The target is large ribosomal subunit protein bL21 from Bacteroidia: MYAIVEINGQQFKAEAGKKLFVHHIQNAENGTTVEFDKVLLVDKDGAITVGVPTVEGAKVVCQIVSSMVKGDKVLVFHKKRRKGHRKLNGHRQQFTELTITEVVA

The starting binder is a nanobody: QVQLVESGGGVVQPGRSLRLSCAASGFTGIADLDGWYRQAPGKQRELVAYILSNFDIIRYADSVKGRFTISRDNSKNTMYLQMNSLKPEDTAVYYCARVLDLDVGELYWGQGTQVTVSS

Here is the predicted structure of the unmutated complex.
């Protein structure tokens, strides 16, 4: 079972036990729980539900592993979308590393 | 206005192949979800296969794994279902489905194409 969840305007595939790297969440403390309820799609072993625009009652529950991680760890996660040259304008992007503890659907 | 038109259905013998096409109009670009569903007489409409474009997720129903292949050609705004090793239980009306943008959540359906597998 997985869900597609929107976090800070970006879509992610969410499966329990997997990691996510999202744009830095301010005031996030390592080890605390965050929940995301903007669930756009749930796939329950081939029974797909598409949100209109969200799947009511669905949420993705995460634990914060590291509140700030530099962008090098995320580049591999998105490499298929990077066919051109990157233009670096000074500083790395900042991310929060999450572990998905539960997909509630 | 988005319209989906299926084609390629027909009557074939068991073990043969068919290729279904779903031509889209009223939208240019890459849809977030492209899929095929089917409905046999007296049964509920069931998933056959889908593509989630931004995630490289392709999923098949267990009954068609290894026999059917979903694909698309974005230059023609067309989705395909290659159906190999067809069986009588594959007999159904096949529908294409599309979600342009998951943030909006609008699901579009074609009107269907009949596939009949019999000797």
């Amino acid at each position: 079972m997985y869900a597609i969840v929107e976090i800070n305007g970006q879509q992610f595939k969410a499966e329990a036990g997997k990691k996510l790297f999202v744009h830095h969440i301010q005031n996030a403390e390592n080890g605390t729980t965050v929940e995301f309820d903007k669930v756009l799609l749930v796939d329950k072993d081939g029974a797909i539900t598409v949100g209109v625009p969200t799947v009511e009652g669905a949420k993705v529950v995460c634990q914060i592993v590291s509140s700030m991680v530099k962008g090098d760890k995320v580049l591999v996660f998105h490499k298929k979308r990077r066919k051109g040259h990157r233009k670096l304008n000074g500083h790395r992007q900042q991310f929060t590393e999450l572990t998905i503890t539960e997909v509630v659907a | 206005q988005v319209q989906l038109v299926e084609s390629g259905g027909g009557v074939v013998q068991p073990g043969r192949s068919l290729r279904l096409s779903c031509a889209a109009s009223g939208f240019t670009g890459i849809a977030d979800l492209d899929g095929w569903y089917r409905q046999a007489p007296g049964k509920q409409r069931e998933l056959v296969a889908y593509i989630l474009s931004n995630f490289d997720i392709i999923r098949y129903a267990d009954s068609v794994k290894g026999r059917f292949t979903i694909s698309r050609d974005n230059s023609k705004n067309t989705m395909y279902l290659q159906m190999n090793s067809l069986k009588p239980e594959d007999t159904a009306v096949y529908y294409c489905a599309r979600v342009l943008d998951l943030d909006v959540g609008e699901l579009y359906w074609g009107q269907g194409t009949q596939v009949t597998v019999s000797s």

The site spans target strands bearing hydrophobic Ile4, Leu40, Leu41, Ile48 and Val50, aromatic Tyr2 and Phe12, and polar Glu6, Gln11, Lys13 and Asp43, plus adjoining loops. Numbering is sequential along each chain, not by antibody convention. All structures and binding effects here, however plausible, are computed rather than measured. Each trial modifies the template, the best design so far.

## Trial 1: D103R

Q: Asp103 in the binder's CDR3 lies near the target's similarly charged Glu6. How does D103R affect the thermodynamic favourability of binding?

A: It is predicted to rise. Arg103 rests against Glu6, probably relieving repulsion, and joins the template.

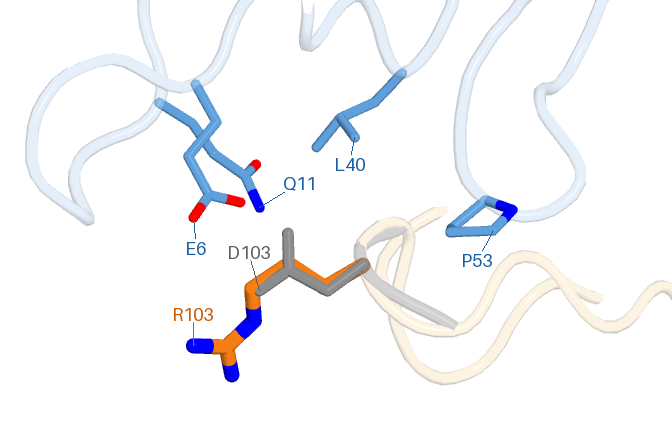
D103R, with the old side chain gray, the new one orange, and target Glu6, Gln11, Leu40 and Pro53 blue. Throughout, dashed lines are the polar contacts of just the one model drawn; the discussion ignores those that don't recur across predictions.

## Trial 2: V104F and G105T

Q: CDR3's Val104 and Gly105 graze the target loop around Val52 and Pro53. Do V104F and G105T make a better binder?

A: No, a worse one is predicted. Phe104 finds no lasting partner, while Thr105 meets target Gly51 and Val52, hydrogen-bonding to the former's backbone. An added bond does not guarantee improvement.

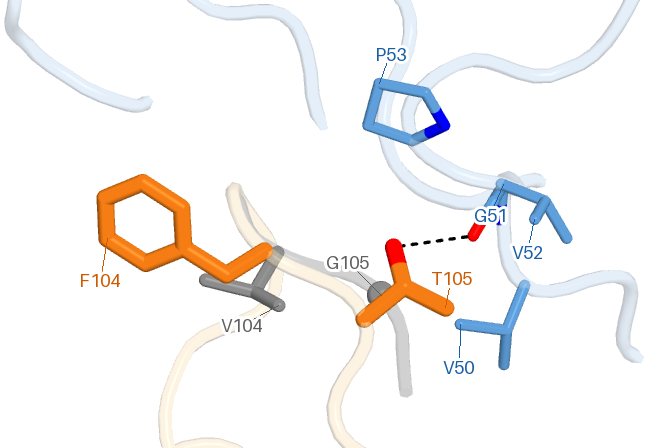
V104F and G105T beside target Val50, Gly51, Val52 and Pro53.

## Trial 3: F55E and I57L

Q: In CDR2, Phe55 lies against target Ile4, Gln11, Phe12 and Lys13, and Ile57 against target Tyr2 and Lys13. What happens to binding with F55E and I57L?

A: It likely drops sharply. The variant cannot be reliably placed on the target. Lost aromatic packing may contribute, but this pair cannot separate the causes.

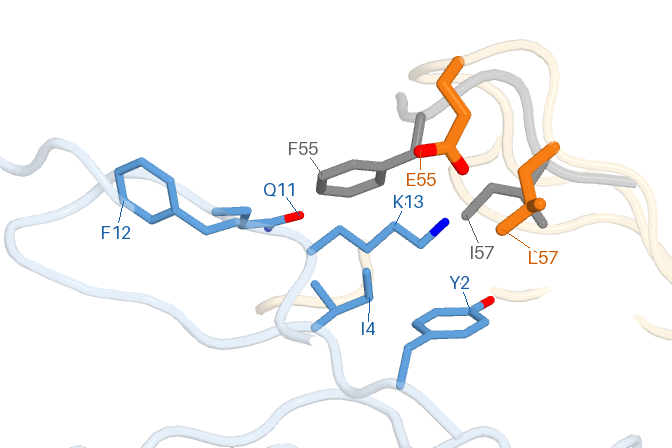
F55E and I57L overlaid on the template's pose, near target Tyr2, Ile4, Phe12 and Lys13.

## Trial 4: F55R and R59G

Q: Binder Phe55 covers that same patch, and CDR2's Arg59 forms a salt bridge with target Asp43. How do F55R and R59G affect the favourability of binding?

A: It falls steeply in the prediction, leaving the binding geometry uncertain. Giving up both the ring and the bridge may remove too much support.

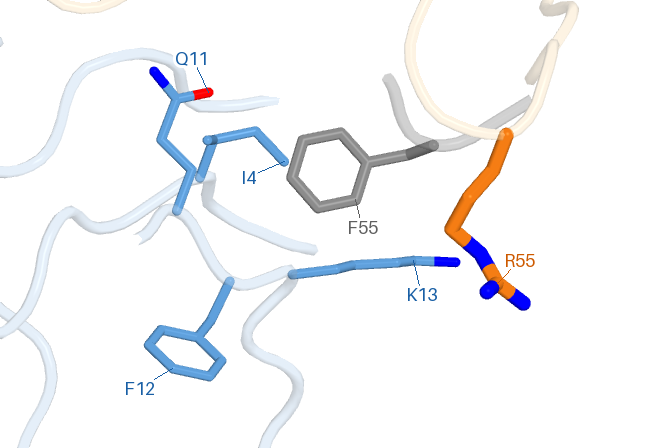
F55R overlaid on the template's pose, near target Ile4, Gln11, Phe12 and Lys13.

## Trial 5: G105T

Q: Binder Gly105 skims target Gly51, Val52 and Pro53. Does G105T alone make a better binder?

A: No, predicted binding is weaker, although Thr105 leans on target Val52. This loop may need glycine's flexibility, which would also fit trial 2.

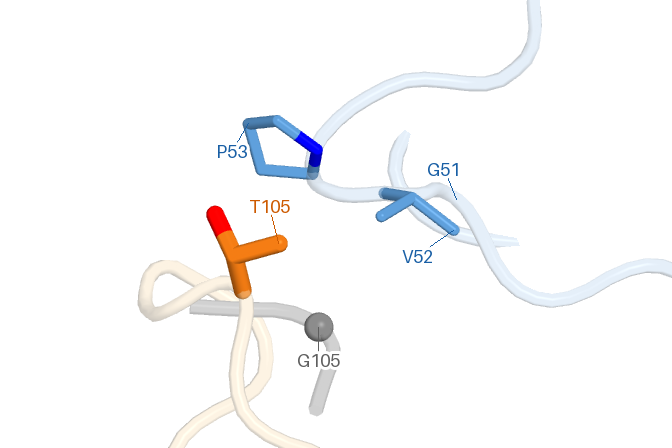
G105T beside target Gly51, Val52 and Pro53.

## Trial 6: R59H and L107M

Q: Binder Arg59 pairs with target Asp43, while CDR3's Leu107 has no consistent contact. What happens to binding with R59H and L107M?

A: It likely goes up, and both substitutions are kept. His59 settles against target Gly46, and Met107 brushes target Val50. Packing may outweigh the lost salt bridge, though neither substitution can take sole credit.

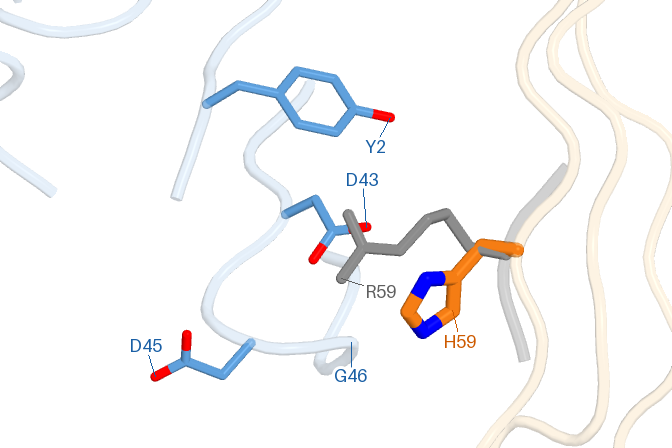
R59H near target Tyr2, Asp43, Asp45 and Gly46.

## Trial 7: D34E and Y50L

Q: CDR1's Asp34 lacks a stable target contact. CDR2's Tyr50 hydrogen-bonds to target Tyr2 and Asp43 and touches Ile48. How do D34E and Y50L affect the favourability of binding?

A: It is computed to rise, and both enter the template. Glu34 remains unengaged, and Leu50 retains only the Ile48 contact. Elsewhere, binder Asp32 gains a hydrogen bond to target Gln11, binder Leu33 reaches target Val50, and binder Leu52 trades target Tyr2 for Leu41. The pair may let the interface settle more snugly.

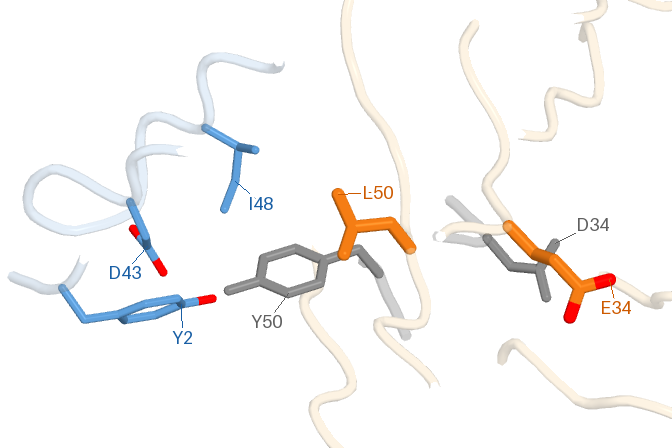
Y50L and D34E with target Tyr2, Asp43 and Ile48.

## Trial 8: R103K

Q: Binder Arg103 now touches target Glu6 and Gln11 and hydrogen-bonds to the target's Gly9 backbone. Does R103K make a better binder?

A: No, a far worse one is expected. Lys103 keeps only Glu6, and binder Asp32 and Asn54 lose their hydrogen bonds to target Gln11. Positive charge seems insufficient without arginine's broad, hydrogen-bonding guanidinium group.

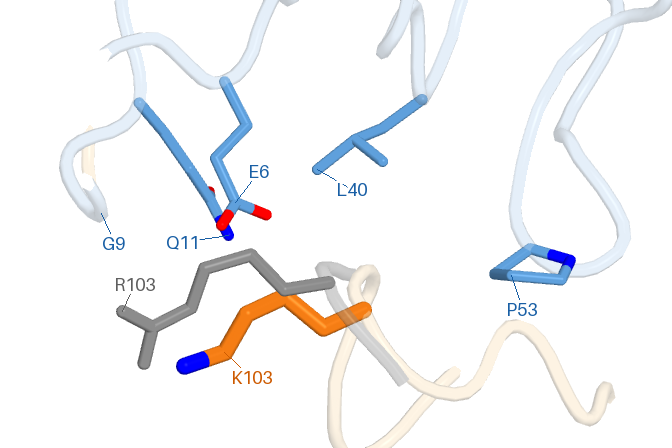
R103K near target Glu6, Gly9 and Gln11.

## Trial 9: N54H and H59L

Q: CDR2's Asn54 hydrogen-bonds to target Gln11. Binder His59 touches target Gly46 and Ile48, bonding to the glycine's backbone. What happens to binding with N54H and H59L?

A: It likely falls a long way. His54 scarcely reaches Gln11, and Leu59 keeps only Ile48. Binder Asp32 and Arg103 also lose their hydrogen bonds, suggesting that these polar contacts depend on one another.

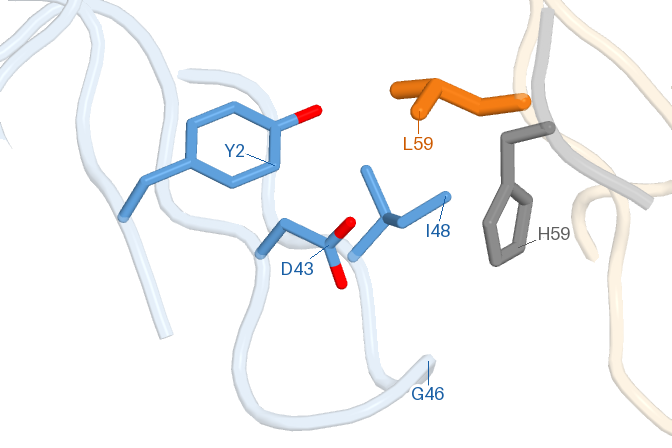
H59L near target Tyr2, Asp43, Gly46 and Ile48.

## Trial 10: I57A and V104R

Q: Binder Ile57 sits against target Tyr2 and Lys13, while binder Val104 grazes target Pro53. How do I57A and V104R affect the favourability of binding?

A: The predicted loss is large, and no dependable arrangement emerges. Alanine may leave a gap, but the arginine could also be responsible.

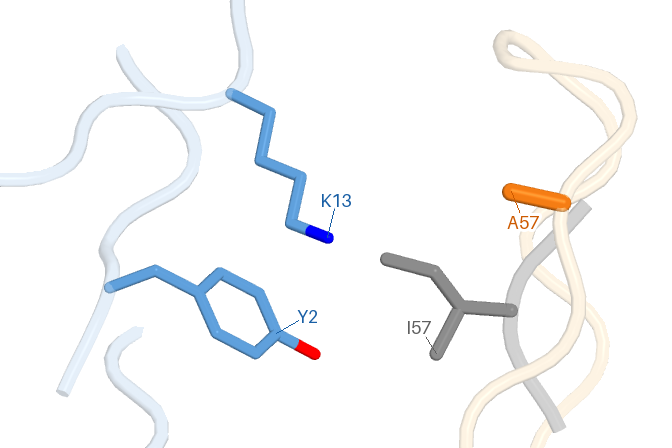
I57A overlaid on the template's pose, beside target Tyr2 and Lys13.

## Trial 11: D32R

Q: CDR1's Asp32 hydrogen-bonds to target Gln11. Does D32R make a better binder?

A: No, a much worse one is predicted, with no trustworthy placement. Replacing a short hydrogen-bond acceptor with a long, positive donor plausibly disrupts the contacts around Gln11.

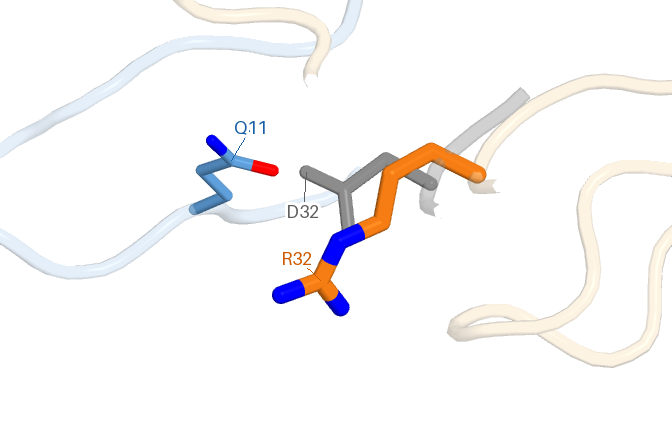
D32R overlaid on the template's pose, beside target Gln11.

## Trial 12: H59R and R103S

Q: Binder His59 contacts target Gly46 and Ile48, and binder Arg103 contacts target Glu6, Gly9 and Gln11. What happens to binding with H59R and R103S?

A: It likely goes down. Arg59 regains its bridge to target Asp43 and Ser103 hydrogen-bonds to Glu6, but binder Asn54 loses its Gln11 bond. The new contacts may partly compensate, since the decline is smaller than with R103K.

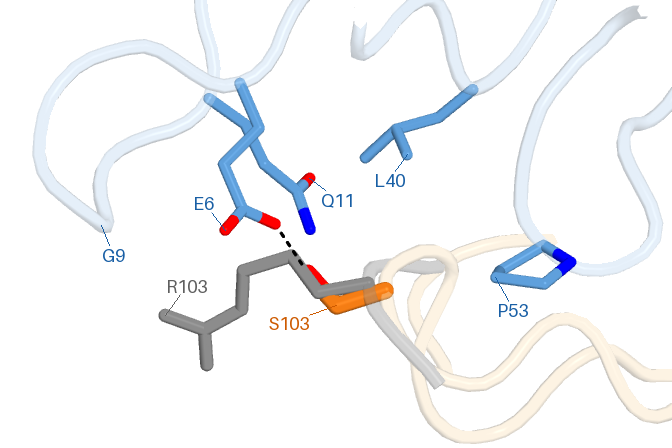
R103S near target Glu6, Gly9 and Gln11.

## Trial 13: I57V and R103H

Q: Binder Ile57 meets target Tyr2 and Lys13, and binder Arg103 spans target Glu6, Gly9 and Gln11. How do I57V and R103H affect the favourability of binding?

A: It is modelled to drop greatly. Val57 keeps only Lys13, His103 bonds only to Glu6, and both hydrogen bonds to Gln11 disappear. Either side chain may be too short.

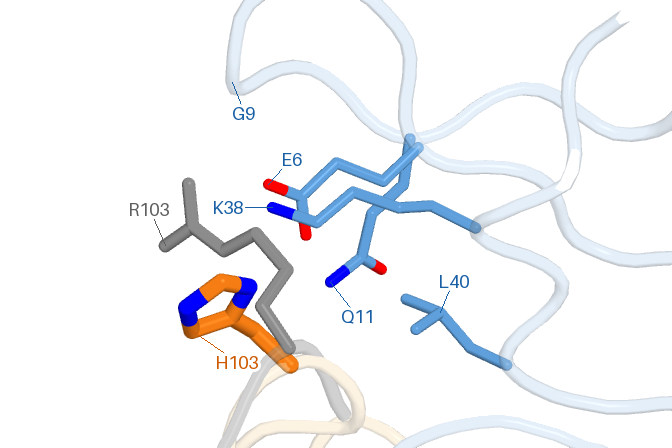
R103H near target Glu6, Gly9 and Gln11.

## Trial 14: I57L

Q: Binder Ile57 rests on target Tyr2 and Lys13. Does I57L alone make a better binder?

A: No, predicted binding is far weaker. Leu57 keeps Lys13 but misses Tyr2, and binder Arg103 slips off target Gln11. Because these side chains are isomers, the branching pattern probably matters.

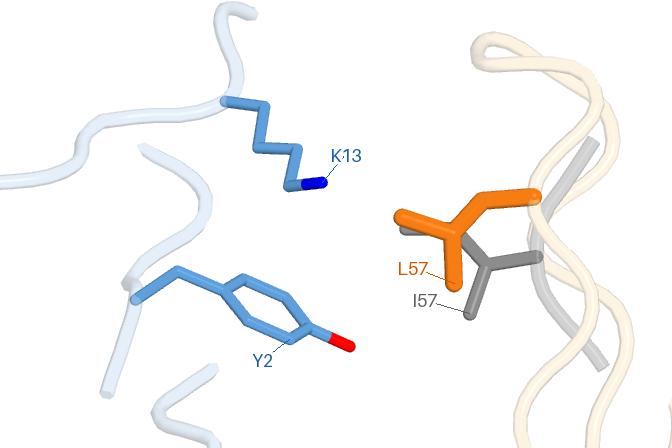
I57L beside target Tyr2 and Lys13.

## Trial 15: L102M and V104I

Q: In CDR3, Leu102 leans on target Leu40, and Val104 skims target Pro53. What happens to binding with L102M and V104I?

A: It likely weakens. Met102 reaches target Ile4, Leu40 and Leu41, while Ile104 still skims Pro53. Binder Arg103 loses contact with target Gln11, which may outweigh the extra packing.

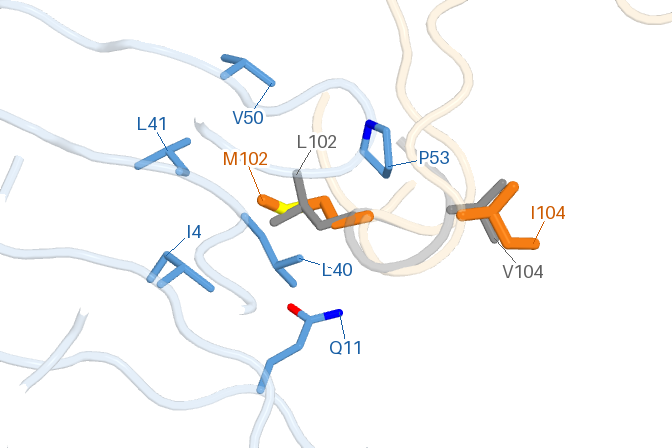
L102M and V104I near target Ile4, Leu40, Leu41 and Pro53.

## Trial 16: F55E

Q: Binder Phe55 covers target Ile4, Gln11, Phe12 and Lys13. How does F55E alone affect the favourability of binding?

A: It is predicted to plunge, with no reliable complex. Glutamate presumably cannot replace the ring's broad nonpolar surface, even with positive Lys13 nearby.

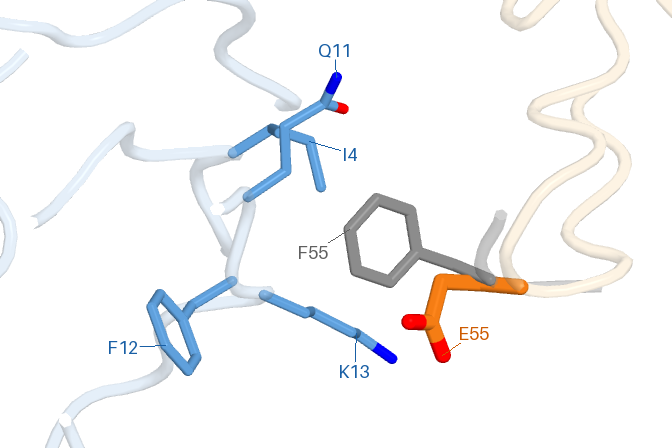
F55E overlaid on the template's pose, near target Ile4, Gln11, Phe12 and Lys13.

## Trial 17: L33W and V104L

Q: CDR1's Leu33 touches target Val50, and binder Val104 brushes target Pro53. Do L33W and V104L make a better binder?

A: No, a far poorer one is expected. Trp33 shifts to target Leu41 and Ile48, while Leu104 stays peripheral. Binder Val99 and Leu102 gain packing, but binder Leu52 loses Leu41, and both hydrogen bonds to target Gln11 vanish. The bulky indole may push the interface out of alignment.

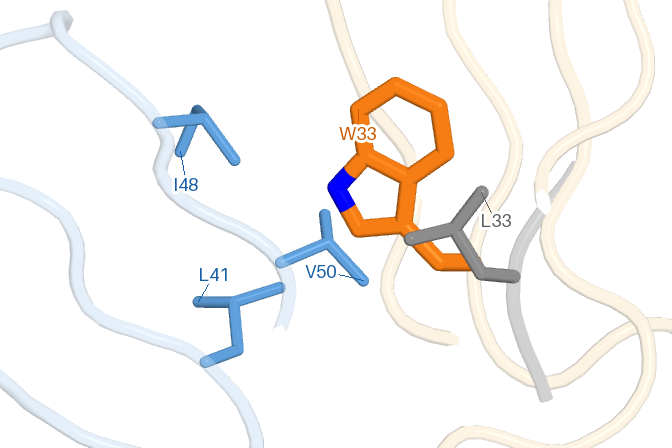
L33W near target Leu41, Ile48 and Val50.

## What the target wants

The best design comes from trial 7 and carries D34E, Y50L, R59H, D103R and L107M. It is predicted to bind far better than the start, with a confidently modelled interface.

Its sequence is: QVQLVESGGGVVQPGRSLRLSCAASGFTGIADLEGWYRQAPGKQRELVALILSNFDIIHYADSVKGRFTISRDNSKNTMYLQMNSLKPEDTAVYYCARVLDLRVGEMYWGQGTQVTVSS

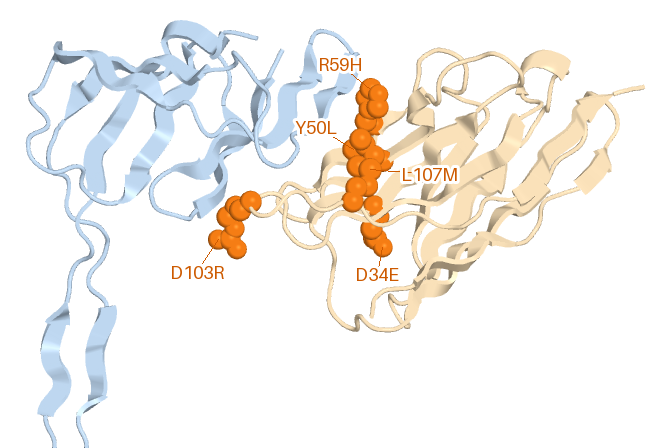
The final complex, with the target pale blue, the binder pale orange, and side chains differing from the start as orange spheres.

The predictions favour a binder with aromatic Phe55 over target Ile4 and Phe12, and beta-branched Ile57 against target Tyr2 and Lys13. They also favour a polar network, with binder Asp32 and Asn54 bonding to target Gln11 and binder Arg103 reaching target Glu6 and Gly9. Binder leucines 33, 47, 50, 52 and 102, with Met107, cover the target's hydrophobic strand residues, and binder His59 bonds to target Gly46, although their individual contributions are untested.

The predictions argue against charge at binder position 55, leucine at 57, arginine at 32, aspartate or lysine at 103, and threonine in place of Gly105. They also discourage extra packing that comes at the expense of contacts with target Gln11.